# A nanobody against a DUF1858 domain

How does a binder hold a surface where greasy side chains lie beside positive charges? This site on a DUF1858 domain-containing protein from Bacillota mixes methionine, leucine and valine with lysine, arginine and histidine, spread over helices and loops. Covering the nonpolar groups releases water, but polar groups that lose their water need new partners.

Target sequence: MMKIIQLNNSLYDICQKHPEVISIMSELGFTHINKPGLLQTAGKVMTIEKGCKMRGIPFDMVAKTFEQHGFTLMED

Starting nanobody: QVQLQESGGGLVQPGGSLRLSCAASGRTSDSDDYSWFRQAPGKEREFVATAFGDDGSTFYADSVQGRFTVSRDNAKNTVYLQMNSLKPEDTAVYYCAIGNEDDSGQYHLYWGQGTQVTVSS

Predicted complex (target, then binder):
């Protein structure tokens, strides 16, 4: 079964559909994602790429990690 | 029941500074999160910054990172937004919001009425 992340979706929406994304983002260094309010405030208007940029995490490293966890990343 | 009162908005020149305040009253907790949002005419409300209650850490939108600083004074139940190097693009109504989890784990946001910030030469 293929796991698909649409990169233009908000971080909130992605985590609702794939809860394991929360732990993956935290392991990559976006530890604010564990705070109850992050997804409910910033996460509704932020993408994975934007969150990674805010924390200085190279997006190509993030993409590789998600692919290693079985996700296919799609744009548009 | 929580009530939020923003203050400190006004007219300022590009490059200038303003400090917004948001005083919370009613049922509050040190673990509550304080957030700032803004809305320019004809645009959707957008995230600006959050000060998290659990550890005091902060989180900023890219557009304000390095220019705005959020801080809180738990003794006064007040959060501040220090806005430096203001640009015309920062013109908006700024809203304070308080966020908390209820006993069932559901997260709620409560909104202030907003304060106008206008950056114009």

Every structure here is a model, and every verdict on binding is a prediction from the modelled interface, not a measurement. Residues are numbered sequentially along each chain, without an antibody numbering scheme. Each step alters the binder and is compared with the running best, initially the starting nanobody.

## Tyr107→Val

Q: What effect does Tyr107→Val have on affinity?

A: Predicted affinity rises greatly, and this becomes the running best. In CDR3, tyrosine lay against target Pro36, Gly37 and Gln40; valine gives up Gly37, and the pose shifts. Binder Ser31 gains a backbone hydrogen bond to target Lys35, whose salt bridge with binder Asp55 gives way to one with Asp33. Binder Phe47 reaches target Val45, while Phe52 leaves Lys35 and Gly37. The smaller side chain probably allows a better overall seating.

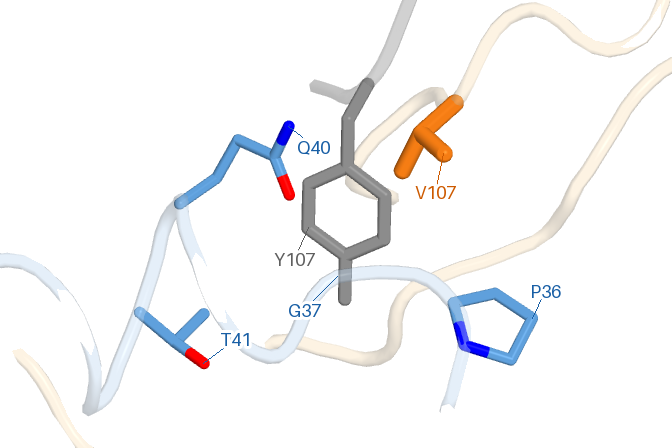
Tyr107→Val beside target Pro36, Gly37, Gln40 and Thr41, with the old side chain gray, the new one orange and target residues blue. These views use one predicted model apiece and draw its polar contacts as dashes; the text goes by what most predictions agree on, which may be fewer bonds.

## Val107→Met

Q: Which way does affinity move with Val107→Met?

A: Downward, in the prediction, so valine stays. Methionine keeps target Pro36 but trades Gln40 for Gly37, and binder Leu109 also loses Gln40. Like tyrosine, it may be too long for this spot.

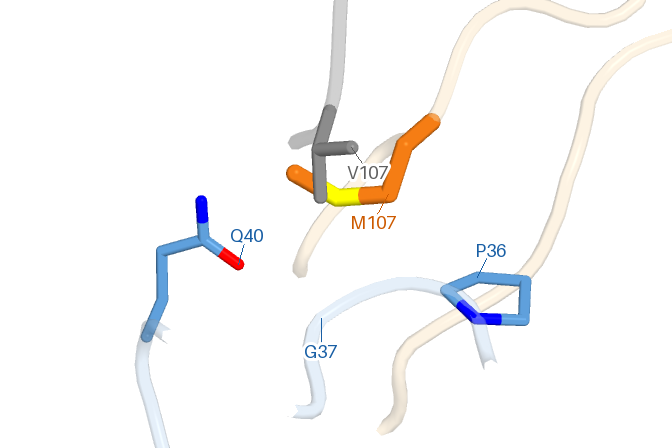
Val107→Met near target Pro36, Gly37 and Gln40.

## Ser57→Pro

Q: How does Ser57→Pro compare with the running best?

A: It is predicted to fall far short. This CDR2 serine hydrogen-bonds to target His32; with proline, the binder finds no reliable placement. Proline lacks the hydroxyl and restricts the backbone, and either could matter.

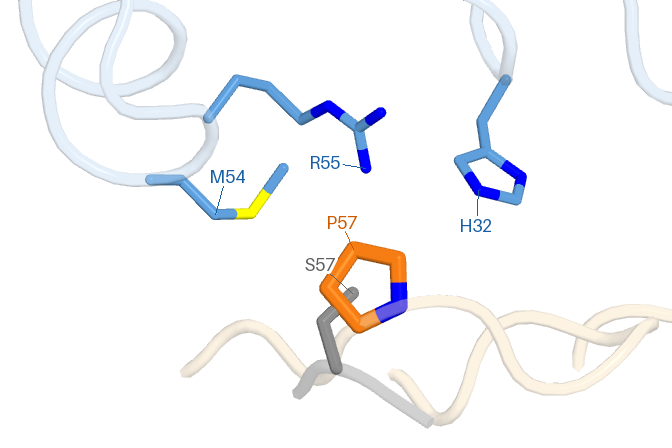
Ser57→Pro near target His32, Met54 and Arg55.

## Glu101→Leu

Q: Does Glu101→Leu weaken the interaction?

A: No, the modelled interaction is essentially unaffected, and glutamate stays. Either side chain at this CDR3 position rests on target Pro36, although binder Val107 loses target Gln40 in the variant. The contact seems indifferent to charge.

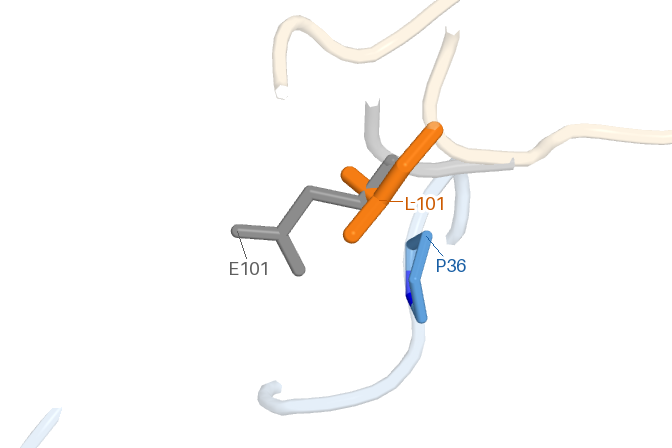
Glu101→Leu beside target Pro36.

## Ser31→Thr/Ser35→Thr/Phe59→Arg

Q: Would you expect Ser31→Thr/Ser35→Thr/Phe59→Arg to destabilise the complex?

A: Yes, severe destabilisation is predicted, with no dependable pose. In the running best, the CDR1 serines at 31 and 35 meet target Lys35 and Thr41 respectively, while CDR2's Phe59 covers target Ala42, Val45, Met46, Lys50 and Met54. Putting arginine on that greasy patch, beside a lysine, is the likeliest culprit, though no change is isolated.

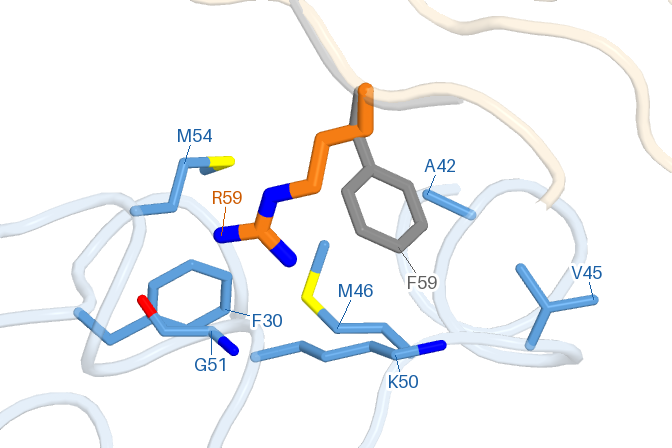
Phe59→Arg, laid onto the earlier design's pose, among target Ala42, Val45, Met46, Lys50 and Met54.

## Phe52→Leu

Q: Does Phe52→Leu reduce affinity?

A: Yes, predicted affinity drops sharply. The CDR2 ring sits against target His32, Leu38 and Met54, and with leucine the model cannot settle on a complex. Being nonpolar is apparently not enough; the ring's breadth and flatness probably count.

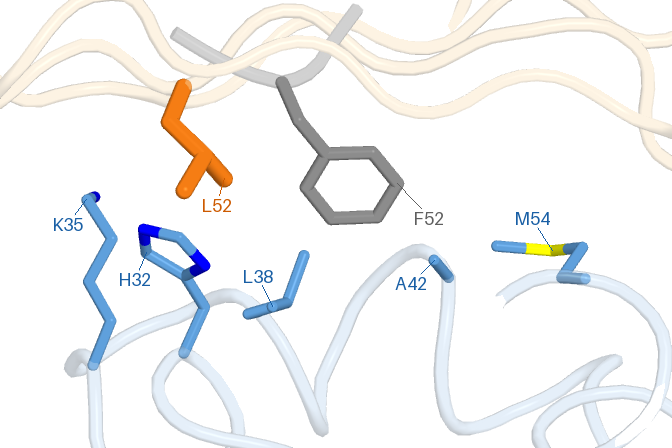
Phe52→Leu among target His32, Leu38 and Met54.

## Ser31→Tyr/Asp33→Ser/Leu109→Ile

Q: What does Ser31→Tyr/Asp33→Ser/Leu109→Ile do to affinity?

A: Computed affinity decreases greatly. Binder positions 31 and 33 now only graze target Lys35, losing their hydrogen bond and salt bridge. In CDR3, Ile109 keeps leucine's contacts with target Gln40 and Thr41, but binder Phe59 loses target Ala42. The loosened hold on Lys35 may contribute, though the changes cannot be separated.

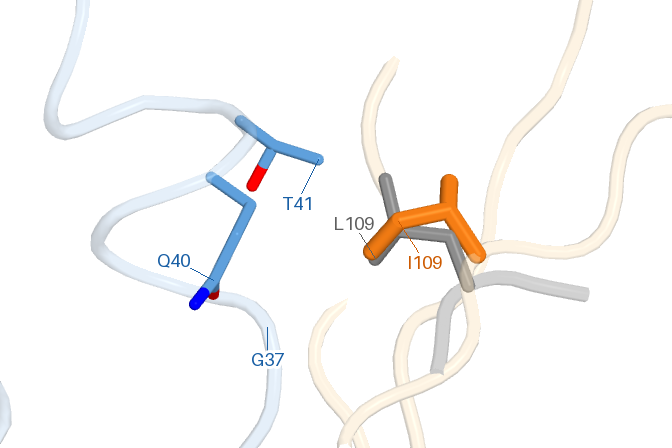
Leu109→Ile near target Gly37, Gln40 and Thr41.

## Leu109→Ser

Q: In which direction does Leu109→Ser send affinity?

A: Steeply downward, by prediction. Leucine covers target Gln40 and Thr41, whereas the serine variant has no trustworthy pose. A small hydroxyl side chain presumably cannot replace that nonpolar surface.

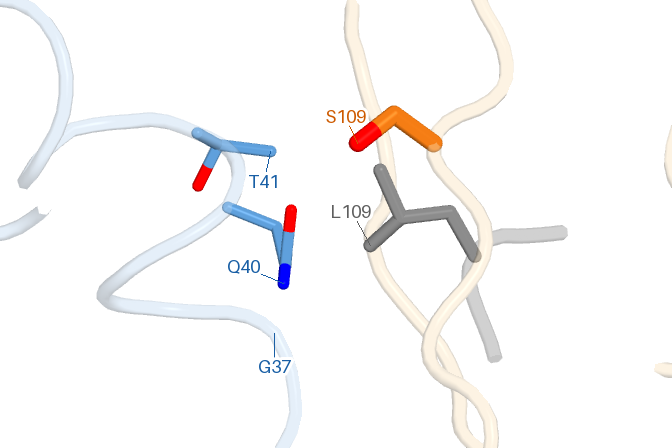
Leu109→Ser near target Gln40 and Thr41.

## Ser35→Glu/Asp55→Glu/Leu109→Ser

Q: How does Ser35→Glu/Asp55→Glu/Leu109→Ser stand against the running best?

A: Far below it in predicted affinity. Binder Glu35 adds a hydrogen bond to target Thr41, and CDR2's Glu55 keeps the one to target His32 while leaning on its ring. But binder Ser109 makes no lasting contact, and Phe47 leaves Thr41. Leu109→Ser was very costly alone, so it could explain the result without the glutamates being harmful.

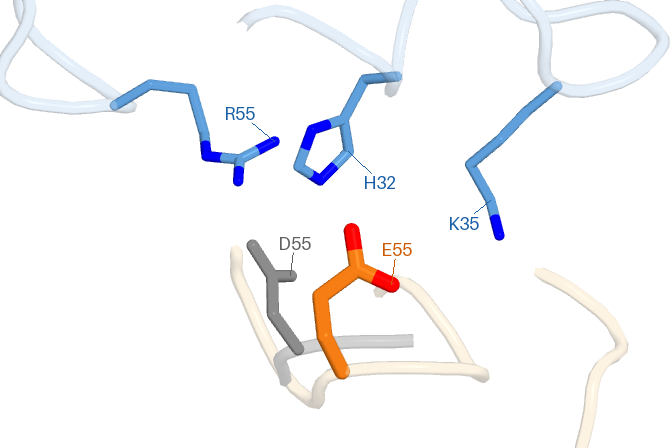
Asp55→Glu near target His32, Lys35 and Arg55.

## Asp54→Gln

Q: Does Asp54→Gln loosen the interaction?

A: Yes, the modelled interaction weakens. This CDR2 aspartate forms a salt bridge with target Lys35, which neutral glutamine hardly reaches. Binder Phe59 also loses target Met54, so the cost may go beyond charge.

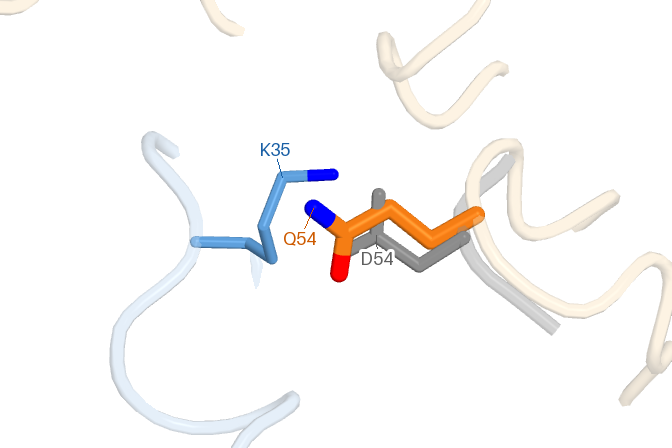
Asp54→Gln beside target Lys35.

## Ser31→Ala/Thr58→Asp/Gly99→Glu

Q: Should Ser31→Ala/Thr58→Asp/Gly99→Glu destabilise the complex?

A: Yes, a less stable complex is predicted. Binder Ala31 loses the backbone hydrogen bond to target Lys35, and CDR2 position 58 still only brushes target Met54. In CDR3, Glu99 lies against target Pro36 and Gly37, which glycine scarcely met, and hydrogen-bonds to the Gly37 backbone. Meanwhile binder Val107 and Leu109 lose target Gln40. New contacts need not mean a net gain, and no single change can be blamed.

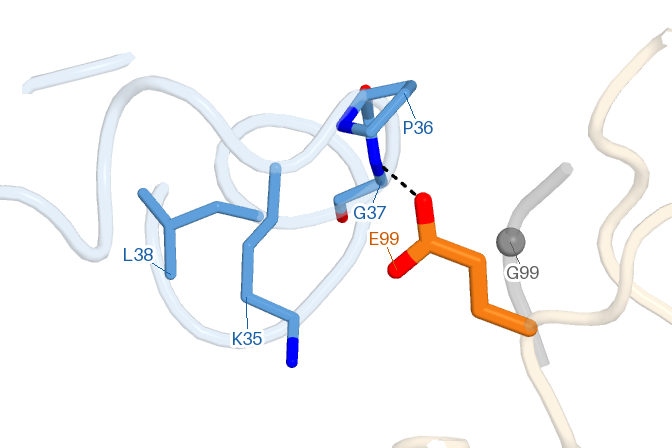
Gly99→Glu near target Lys35, Pro36, Gly37 and Leu38.

## Thr50→Arg/Phe52→Tyr/Ser57→Gly

Q: Does Thr50→Arg/Phe52→Tyr/Ser57→Gly lower affinity?

A: Yes, predicted affinity plunges, and no convincing pose emerges. Arginine may crowd target Thr41 and Ala42, which binder Thr50 just skims. Tyr52 adds a hydroxyl to the ring that met target His32, Leu38 and Met54, and Gly57 removes the side chain that bonded to His32. Any of these CDR2 changes could be responsible.

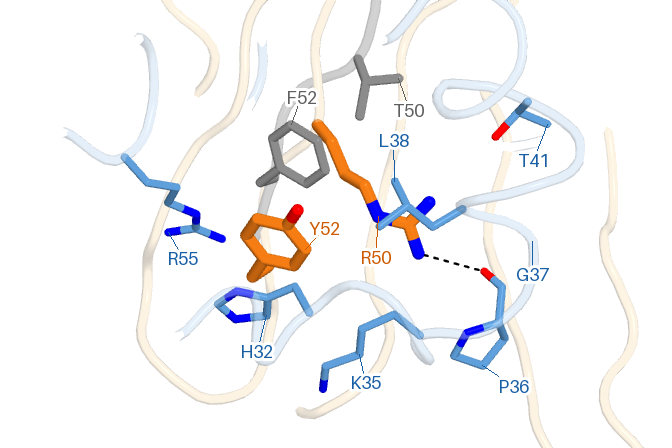
Phe52→Tyr and Thr50→Arg near target His32, Leu38 and Thr41.

## Leu109→Thr

Q: How does Leu109→Thr affect affinity?

A: A large decrease is predicted. Threonine makes only glancing contact with target Gln40 and Thr41. Binder Phe59 loses target Ala42, although binder Asp54 nestles against target Lys35. Together with serine, this suggests that position 109 needs leucine's reach and nonpolar bulk.

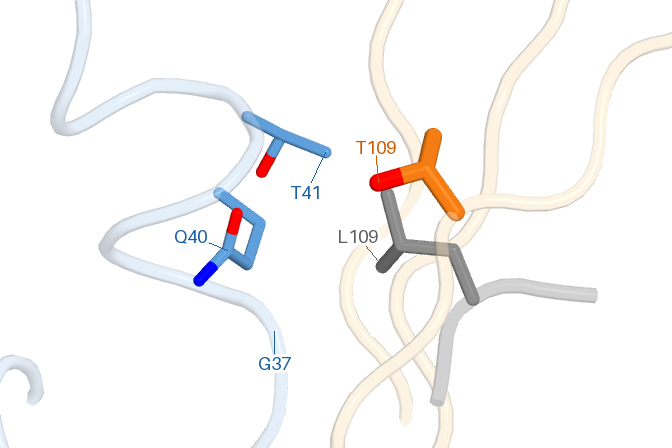
Leu109→Thr near target Gln40 and Thr41.

## Ser35→Asp/Ser57→Asp/Gly99→Pro

Q: Where does affinity go with Ser35→Asp/Ser57→Asp/Gly99→Pro?

A: Upward, in the prediction, and all three changes enter the running best. Binder Asp57 keeps the hydrogen bond to target His32, presses against it and adds a salt bridge with target Arg55. Binder Pro99 settles on target Gly37 and may stiffen CDR3. Binder Asp35 retains target Thr41, while Leu109 loses Gln40. The new charge pair is a plausible cause, but credit belongs to the set.

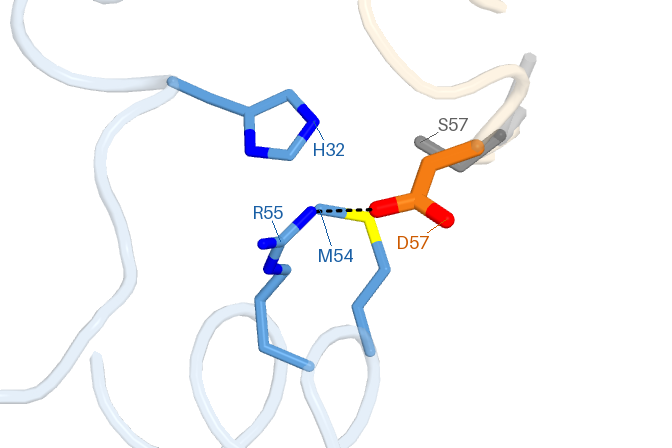
Ser57→Asp near target His32, Met54 and Arg55.

## Asp55→Tyr

Q: How does Asp55→Tyr measure up to the running best?

A: It is predicted to outperform it, and takes its place. Binder Asp55 had a hydrogen bond to target His32 and a salt bridge with target Arg55. Tyrosine instead lays its ring against both, and binder Asp35 gains a hydrogen bond to target Thr41. Aromatic rings suit the flat groups of histidine and arginine, and with binder Asp57 already pairing with Arg55, another acid may be dispensable.

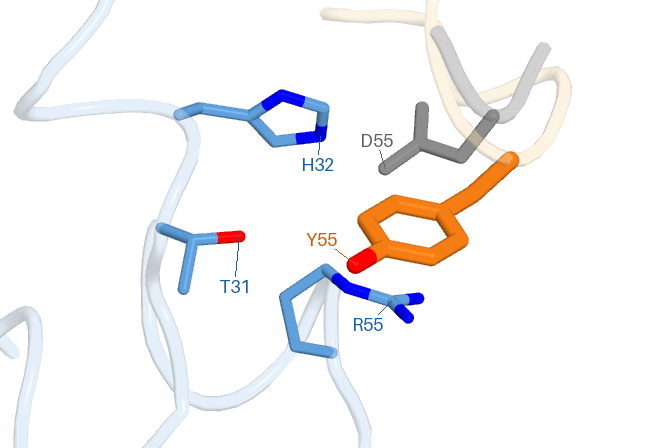
Asp55→Tyr near target Thr31, His32 and Arg55.

## Asp57→Glu

Q: Does Asp57→Glu weaken the interaction?

A: Yes, in the model it does. Glutamate keeps the hydrogen bond to target His32, the salt bridge with Arg55 and contact with Met54, but no longer fits snugly against His32. Binder Asp35 loses its hydrogen bond to target Thr41, and Phe59 loses Met54. The charge is unchanged, so extra length probably disturbs the fit.

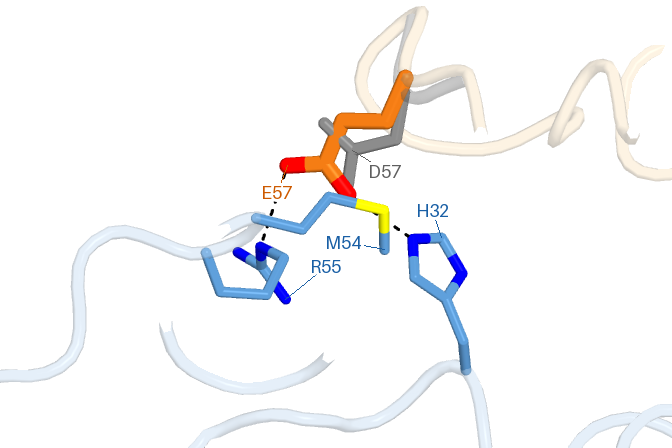
Asp57→Glu near target His32, Met54 and Arg55.

## Asp57→Tyr

Q: Would you expect Asp57→Tyr to destabilise the complex?

A: Yes, lower stability is predicted. The ring contacts target His32, Met54 and Arg55 and hydrogen-bonds to Arg55, but the salt bridge and the hydrogen bond to His32 disappear. Binder Tyr55 also loses both His32 and Arg55, so the tyrosines seem to compete for one surface.

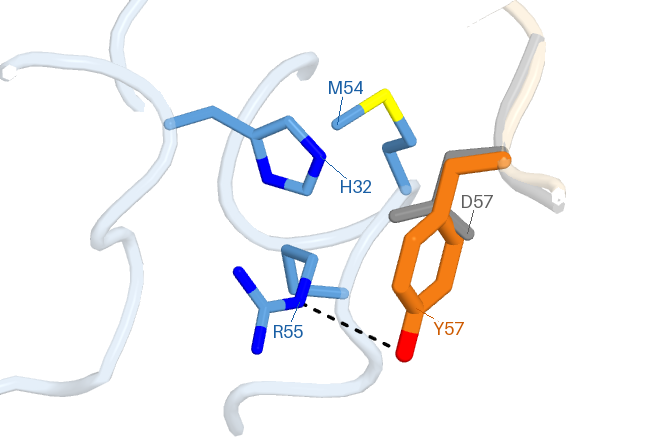
Asp57→Tyr near target His32, Met54 and Arg55.

## Asp33→Asn

Q: Does Asp33→Asn reduce affinity?

A: No, predicted affinity is about level, and aspartate stays. In CDR1, asparagine only skims target Lys35 and Leu38. The salt bridges from binder positions 33 and 54 to Lys35 both vanish, while binder Ser31 gains a further hydrogen bond to it. That bond may compensate; the bridges are apparently not essential here.

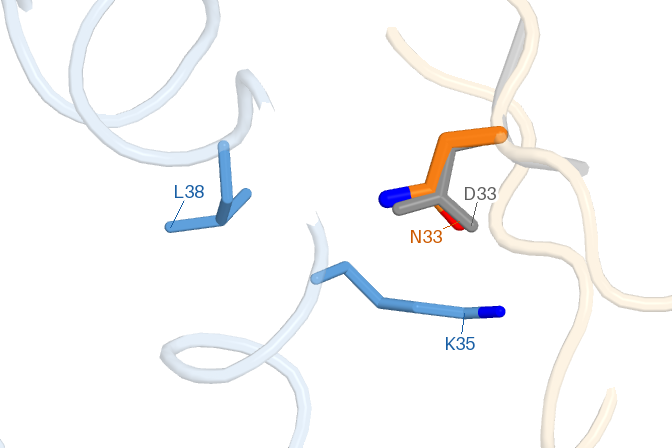
Asp33→Asn near target Lys35 and Leu38.

## Asp33→Ile

Q: What effect does Asp33→Ile have on affinity?

A: Predicted affinity decreases greatly. Isoleucine exchanges the salt bridge for nonpolar contact with target Lys35 and Leu38. Binder Asp32 picks up a bridge to Lys35 and Val107 regains target Gln40, but binder Ser31 loses its backbone bond to Lys35, Tyr55 loses target His32, and Asp57 loses target Met54. Since asparagine was tolerated, branched, greasy bulk is a likelier problem than lost charge.

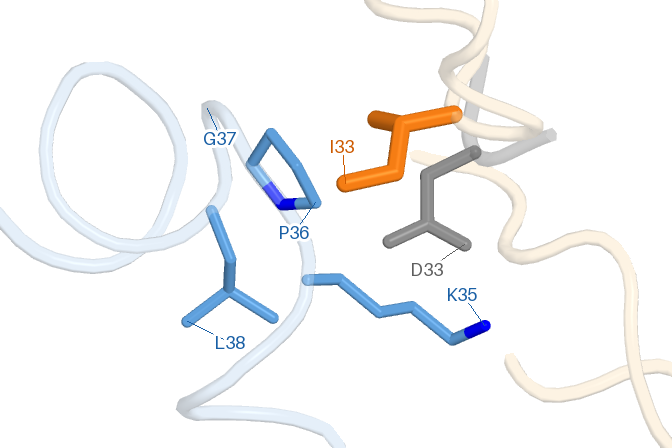
Asp33→Ile near target Lys35, Pro36, Gly37 and Leu38.

## The resulting design

The overall best carries Ser35→Asp/Asp55→Tyr/Ser57→Asp/Gly99→Pro/Tyr107→Val. It has a confidently modelled interface and is predicted to bind far better than the starting nanobody.

Final sequence: QVQLQESGGGLVQPGGSLRLSCAASGRTSDSDDYDWFRQAPGKEREFVATAFGDYGDTFYADSVQGRFTVSRDNAKNTVYLQMNSLKPEDTAVYYCAIPNEDDSGQVHLYWGQGTQVTVSS

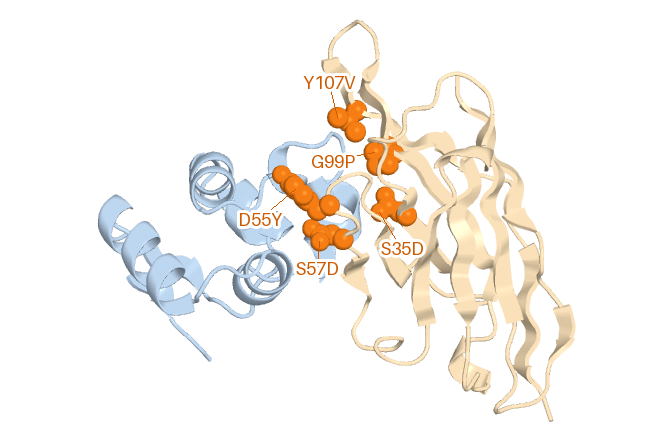
The whole final complex, with the target pale blue, the binder pale orange and side chains that differ from the start as orange spheres.

## What this target wants

The predictions favor a nonpolar centre. Binder Phe52 covers target His32, Leu38 and Met54, and Phe59 covers the patch around Val45 and Met46. Binder Leu109 and the framework's Phe37 and Phe47 gather around target Thr41, to which binder Asp35 hydrogen-bonds. Beside target Pro36, compact valine is favored at binder position 107, while 101 accepts glutamate or leucine. Binder Pro99, adopted as part of a set, meets target Gly37.

Around that centre, they favor well-fitted polar partners. Target Lys35 is met by binder Ser31, Asp54 and Asp33, for which asparagine also serves. Target His32 and Arg55 suit a short acid at binder position 57 alongside an aromatic ring at 55. Target Lys50 pairs with binder framework Asp62, which was never varied.

They disfavor leucine at binder position 52, small polar residues at 109, long side chains at 107, glutamine at 54, isoleucine at 33, and proline, glutamate or tyrosine at 57. Arginine at 50 or 59 is suspect, though it appeared only in combinations. Throughout, the models reward a side chain that fits without displacing its neighbours.